The target was the bacterial Regulator of ribonuclease activity B domain-containing protein.

Target sequence: MMNLRFFNKFLIIFTLLFSTISTAQEYPITKKSLIVMFNNIKKNTDWDMSKPMLWGYFFTDNHKEKLEDLAQILKKNGYDIVDIYLSDKDTPNEPDLWWLHVEKVEIHTPKSLYNRNIYLYQLAENNNIESYDGMDVGLVSDVQTTH

Starting minibinder sequence: MSDGEFYFFSWDDDSGPLSPDERRRYIARVKRRLDDDDERRFDELLAQHSDEELNRNLEEIVRRFAEERRARRAAAA

In silico complex, binder last:
């Protein structure tokens, strides 16, 4: 008969092994869904996705100050901070839902975008942000510089 | 600066309808890219559909809206 001390040690070791084996996380935005997205862009637009595109990324939280802190991190990592804004409420008793909108001009494939989304999901988690809400993409508009 | 067409990802693209929360968040991201006139047009378009239709078809509805917006902007040029 195994005594309680040995059972607890065995349970602790077993739990730690499952924790280390289970390192991969499945996030809502899957690689398959990104392949579908790129295929739909190819079908429905004349865009050349091999060129730099304007990628937008969106985060939400109930607390504006958390998004302000995240924005500073993203700015240091080369993202343009577009805005932090309050979402419209469907009912007046809903909690505030704040959005952080950032942008970056870059090239993605389904694989590179999937890896970026993993980074952004983890960044949100590590900074106690409620959600990384996904991305959009558009053409880069030409802006004549004063140089 | 973005005044062009955008393509929006829905995070629930496998099968089945969007939840009401997913629908609202998707709509909010689309509206972020619209000027005031196009936002009013988008709201009018959404009002033509039941919530159930939007939950099932929002990505196609948005794609069609974007095509119509593109056509209006080309005609105004």
């Amino acid at each position: 008969m195994m005594n309680l001390r040995f059972f607890n040690k065995f349970l602790i070791i077993f739990t730690l092994l499952f924790s280390t084996i289970s390192t991969a996380q499945e996030y809502p935005i899957t690689k398959k869904s990104l392949i579908v997205m790129f295929n739909n862009i190819k079908k429905n637009t004349d865009w050349d996705m091999s060129k730099p595109m304007l990628w937008g990324y969106f985060f939400t939280d109930n607390h504006k100050e958390k998004l302000e802190d995240l924005a500073q991190i993203l700015k240091k990592n080369g993202y343009d901070i577009v805005d932090i804004y309050l979402s419209d409420k469907d009912t007046p008793n809903e909690p505030d839902l704040w959005w952080l909108h950032v942008e970056k001009v870059e090239i993605h494939t389904p694989k590179s975008l999937y890896n970026r989304n993993i980074y952004l999901y983890q960044l949100a988690e590590n900074n106690n942000i409620e959600s990384y809400d996904g991305m959009d993409v558009g053409l880069v508009s030409d802006v004549q510089t004063t140089h | 600066m973005s005044d062009g067409e955008f393509y929006f990802f829905s995070w629930d693209d496998d099968s089945g309808p969007l939840s009401p929360d997913e629908r609202r968040r998707y709509i909010a991201r689309v509206k972020r890219r619209l000027d005031d006139d196009d936002e009013r047009r988008f709201d009018e378009l959404l009002a033509q559909h039941s919530d159930e239709e939007l939950n099932r078809n929002l990505e196609e509805i948005v794609r069609r809206f974007a095509e119509e917006r593109r056509a209006r902007r080309a005609a105004a040029a």

All structures and binding changes described here were predicted by a computational model, not observed experimentally.

## Variant 1: G4R+F6W

The binder replacements G4R+F6W increased predicted affinity over the starting design. In the binder's N-terminal loop, W6 kept the phenylalanine's contacts with target L54, V137 and G138 and extended to D136. Unlike the glycine, R4 reached target L54 and L139, hydrogen-bonding to the latter's backbone. Either larger side chain may have helped, and this variant became the baseline.

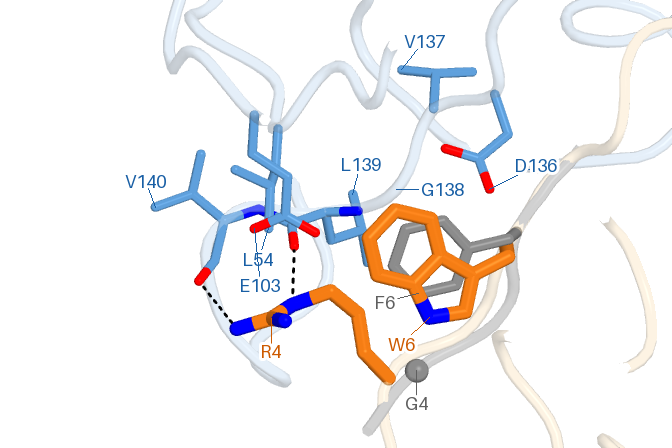
Binder F6W and G4R (old side chains gray, new ones orange) with target L54 and D136 to V140 (blue). Dashes in these pictures mark polar contacts in a single prediction; some don't hold up in repeat predictions, and the text doesn't count them.

## Variant 2: R32L+R63G

The predicted effect of R32L+R63G was strongly negative. R32, in the binder's first helix, had lain against target F58 and Y85, with a salt bridge to D83 and a hydrogen bond to H101. Leucine preserved only the packing, which suggested that the polar bonds mattered. In the third helix, G63 gave up a marginal contact with target N44.

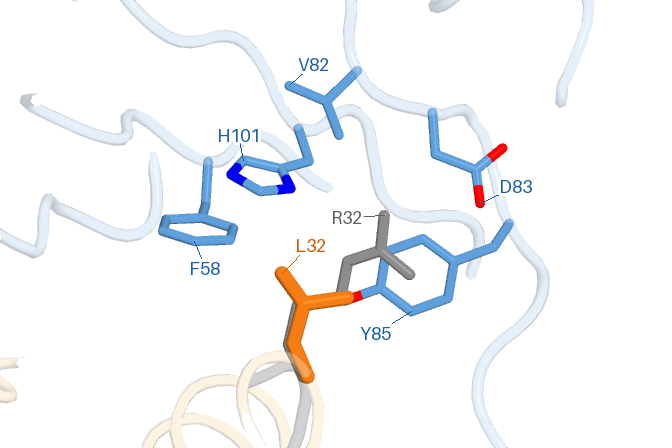
Binder R32L with target F58, D83, Y85 and H101.

## Variant 3: D13E+A28Q

D13E+A28Q outperformed the baseline in silico and was carried forward. In the first helix, Q28 retained alanine's contact with target W99 and also reached D88, while binder R24 gained salt bridges to target D90 and E94. The loop replacement D13E lost a faint contact with target V36, so the helix seemed the likelier source of the gain.

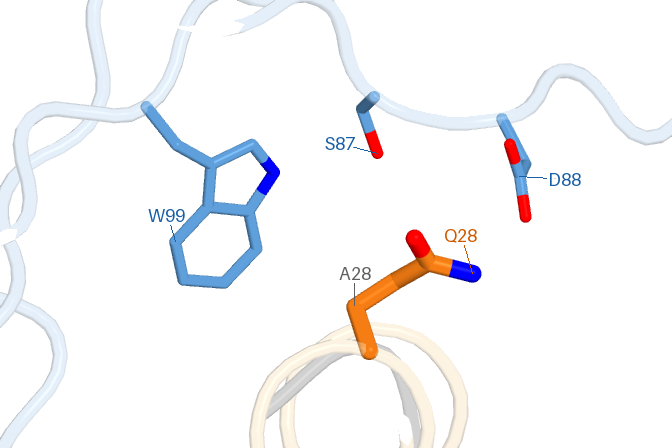
Binder A28Q with target S87, D88 and W99.

## Variant 4: R32H+R64E

Predicted affinity decreased with R32H+R64E. Histidine maintained the aromatic packing and the hydrogen bond to target H101 but, being shorter and mostly uncharged, formed no salt bridge to D83. Binder position 64, in the third helix, had no lasting target contact in either form.

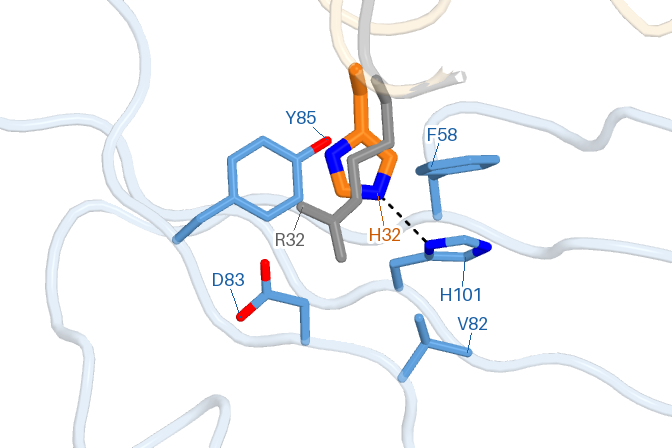
Binder R32H with target F58, D83, Y85 and H101.

## Variant 5: R25K+R63K

R25K+R63K was predicted to be damaging. Like the arginine, K25 in the first helix hydrogen-bonded to target T60, rested on W99 and paired with D133. Binder K63 lost only glancing contacts with target N40 and N44. These small differences did not clearly explain the result.

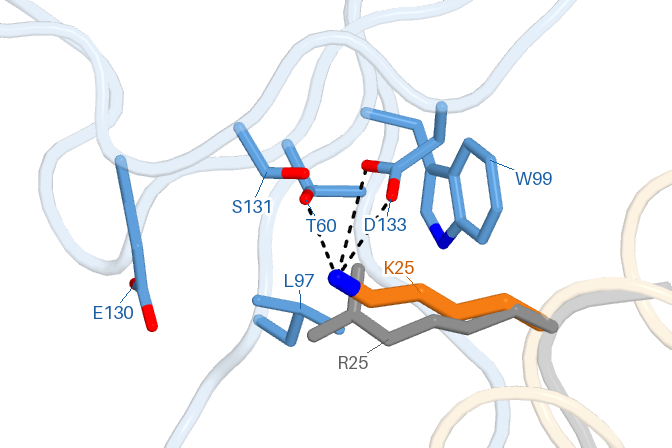
Binder R25K with target T60, W99, E130 and D133.

## Variant 6: R32H+R63E

R32H+R63E underperformed in silico. Binder H32 again lacked the salt bridge to target D83, whereas E63 grazed target N40 and N44 much as arginine had. A new salt bridge from binder K31 to target D88 apparently did not compensate.

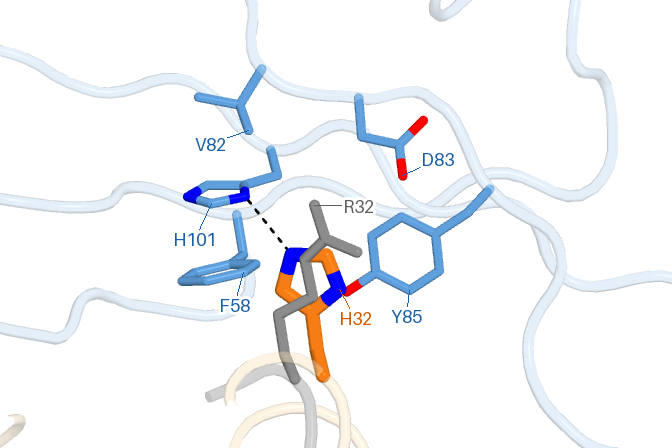
Binder R32H beside target F58, D83, Y85 and H101.

## Variant 7: D21E+R40E

For D21E+R40E, the predicted effect was negative. E21, in the binder's first helix, came just within reach of target L97, and position 40 in the second helix engaged the target neither before nor after. The contacts left the decline unexplained.

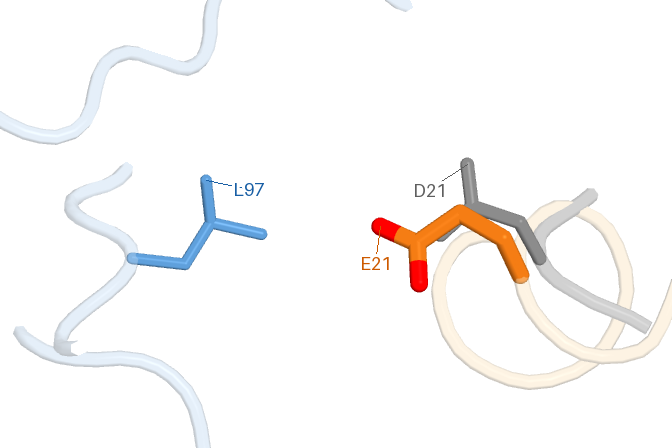
Binder D21E with target L97.

## Variant 8: W11E+R32V

W11E+R32V decreased predicted affinity. In the binder loop, W11 had covered target P28 and I29, but glutamate, a poorer match for that nonpolar surface, met only P28. Binder V32 stayed against target F58, Y85 and H101 without arginine's polar bonds. Either loss could have been responsible.

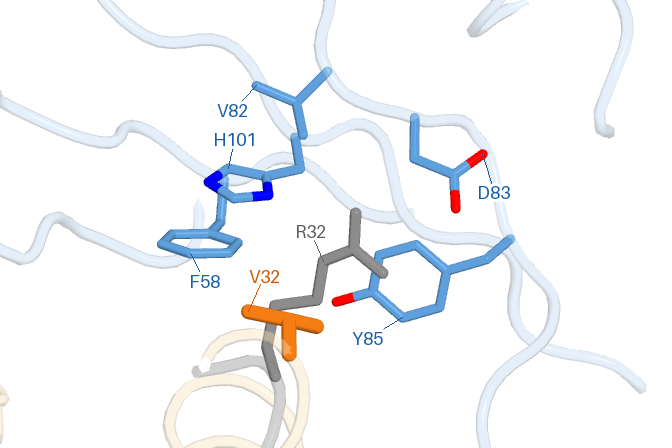
Binder R32V with target F58, D83, Y85 and H101.

## Variant 9: F8M+R29L

F8M+R29L was predicted to be advantageous and became the baseline. In the loop, flexible M8 settled against target D136, which phenylalanine had only skimmed. In the first helix, L29 gave up arginine's hydrogen bond to the target D133 backbone but packed against F58, W99 and D133. A compact hydrophobic residue may suit this aromatic patch, although neither replacement was tested alone. Elsewhere, binder Y7 exchanged target M37 for N44 and T45, and binder R4 lost its bond to target L139.

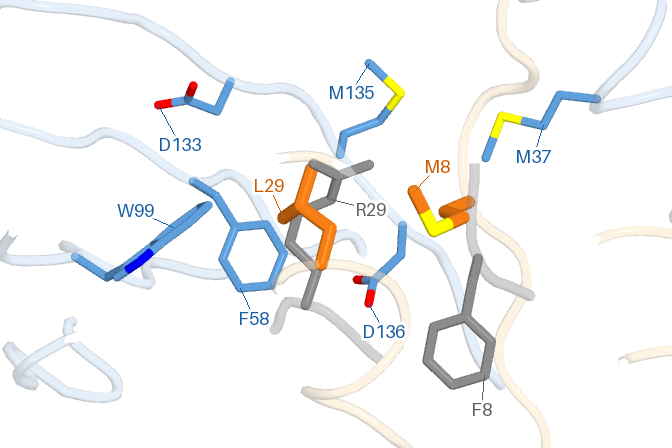
Binder R29L and F8M with target F58, W99, D133 and D136.

## Variant 10: R32H+R70K

R32H+R70K had a negative predicted effect. Binder H32 preserved the packing and the hydrogen bond to target H101. This baseline already lacked the salt bridge to target D83, so its loss could not be the cause here. In the third helix, K70 lost arginine's hydrogen bond to target N44, which may have contributed, as may the loss of a salt bridge between binder E13 and target K32.

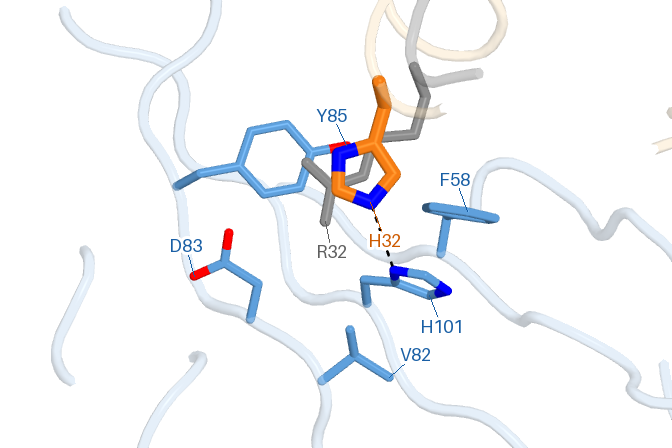
Binder R32H alongside target F58, Y85 and H101.

## Variant 11: R24F+R33S

Predicted affinity decreased sharply with R24F+R33S, both in the first helix. Binder R33 had hydrogen-bonded to target H101 and paired with D136, whereas the short, neutral serine reached neither. This was probably the main cost, since binder position 24 made only fleeting contacts near target L97 before and after.

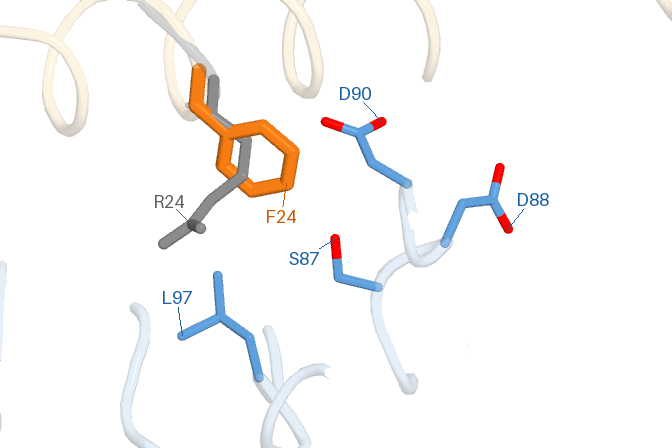
Binder R24F with target S87, D88, D90 and L97.

## Variant 12: S2L+S10L

The loop replacements S2L+S10L were predicted to be highly damaging. Binder S10 had contacted target V36 and hydrogen-bonded to S33 and N40. Leucine lost all of these and the binder shifted, suggesting that the site suited a small polar residue. Binder position 2 remained free of stable contacts.

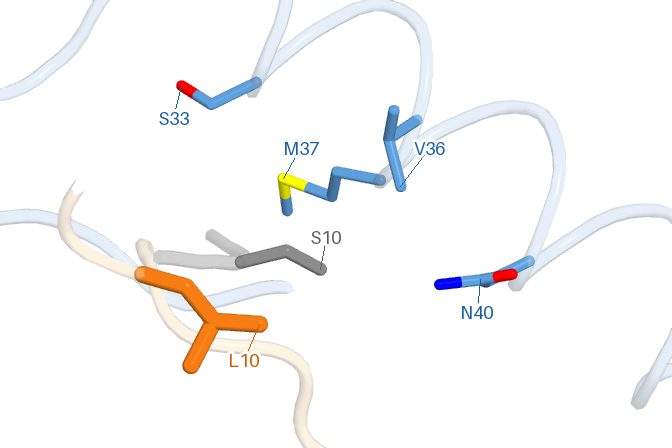
Binder S10L with target S33, V36, M37 and N40.

## Variant 13: S2V+L29W

S2V+L29W underperformed by a wide margin in silico. Binder position 2 again stayed off the target. W29 kept target F58 and D133 but left W99 for G134 and M135. The binder moved, and its S10 lost hold of target S33 and V36, perhaps because the indole was too bulky for leucine's place.

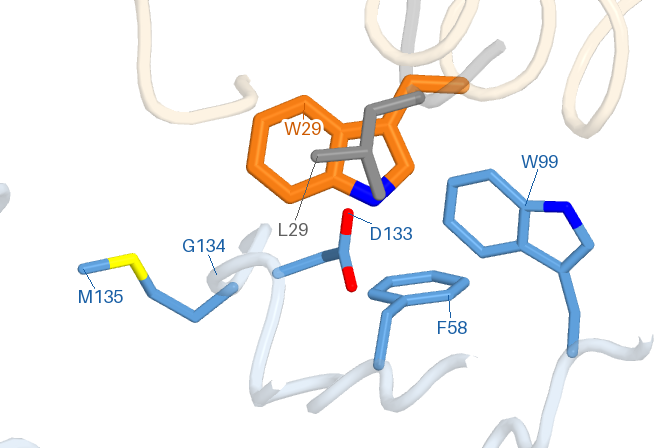
Binder L29W with target F58, W99 and D133 to M135.

## Variant 14: M8V+R25Y

M8V+R25Y had a large negative predicted effect. Binder R25 had hydrogen-bonded to target T60 and formed salt bridges with E130 and D133, whereas tyrosine merely brushed W99 and D133. Binder V8 no longer reached target D136, and the binding geometry changed. Removing a positive charge from this acidic patch was a plausible cause.

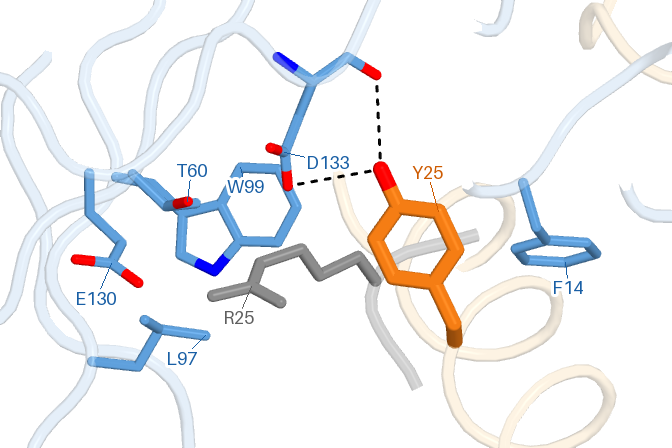
Binder R25Y with target T60, W99, E130 and D133.

## Variant 15: Y7T+D14E

With Y7T+D14E in the loop, predicted affinity decreased greatly. Binder Y7 had nestled among target N40, I41, N44, T45 and W47, its backbone hydrogen-bonded to that of V137. Threonine contacted only target M135, and E14 lost aspartate's salt bridge to target K32. The binder was displaced, consistent with the aromatic ring having been an anchor.

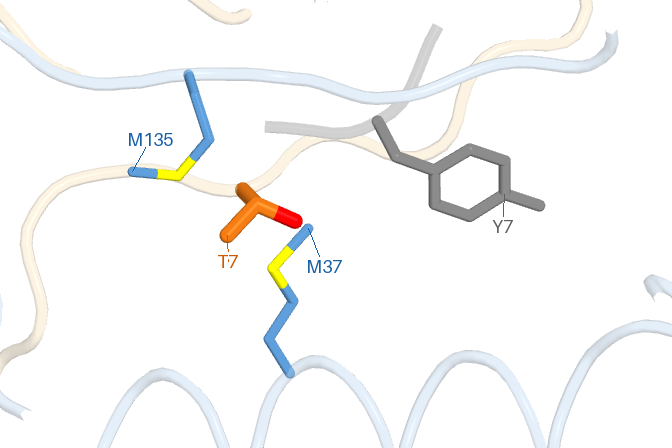
Binder Y7T with target M37 and M135, the old binder superimposed on the new pose.

## Variant 16: F9W+Q28Y

F9W+Q28Y was predicted to be severely damaging. In the loop, W9 kept phenylalanine's contacts with target I29, G134 and M135 and added a hydrogen bond to the D133 backbone. Binder Y28 stayed on target W99 but traded a hydrogen bond to S87 for packing against Y85 and S87. The contacts did not account for so large a decline.

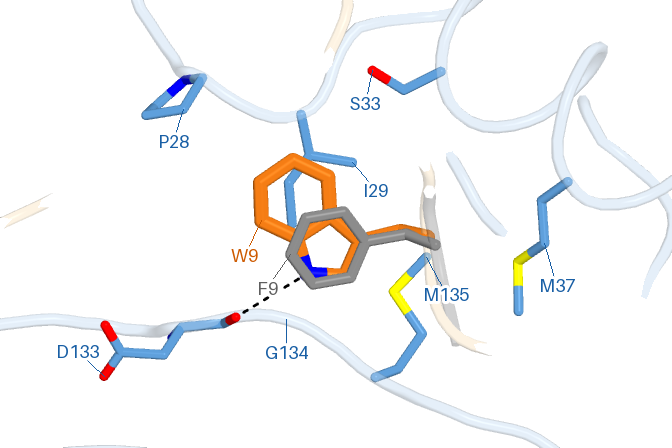
Binder F9W with target I29 and D133 to M135.

## Variant 17: E13D+L29F

E13D+L29F underperformed the baseline in silico. The shorter binder D13 lost the salt bridge to target K32. Like tryptophan, F29 left target W99 for G134 and M135 while retaining F58, again suggesting that a ring fitted less well than leucine.

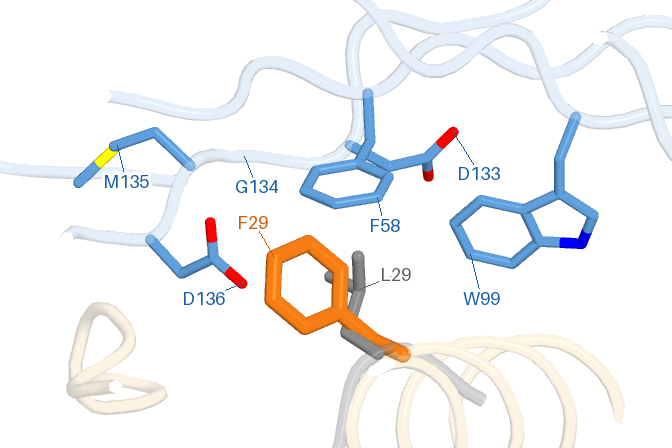
Binder L29F with target F58, W99, G134 and M135.

## What the predictions favored

The best design was variant 9, which carried G4R+F6W+F8M+D13E+A28Q+R29L. It far outperformed the starting design in silico, and its interface was predicted with confidence.

Final sequence: MSDREWYMFSWDEDSGPLSPDERRRYIQLVKRRLDDDDERRFDELLAQHSDEELNRNLEEIVRRFAEERRARRAAAA

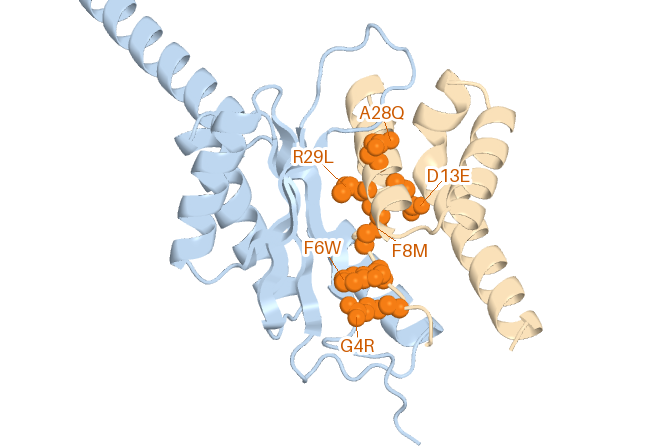
The final complex, with the target pale blue, the binder pale orange and side chains that differ from the start as orange spheres.

The predictions favored a binder that gripped the target with both its N-terminal loop and its first helix, although the paired replacements made each positional preference an inference. In the loop, aromatic W6, Y7 and F9, together with flexible M8, lay along the target strand from G134 to G138, with backbone hydrogen bonds from Y7 and F9. Small, polar S10 met the adjacent target helix, and acidic binder residues 13 and 14 paired with target K32.

In the binder's first helix, the predictions favored arginine at 25, 32 and 33, where it could reach acidic or hydrogen-bonding partners, along with glutamine at 28 and leucine at 29 against target W99. They disfavored variants that replaced those arginines, even conservatively, removed the ring at binder position 7, enlarged position 9 or 10, or placed an aromatic residue at 28 or 29.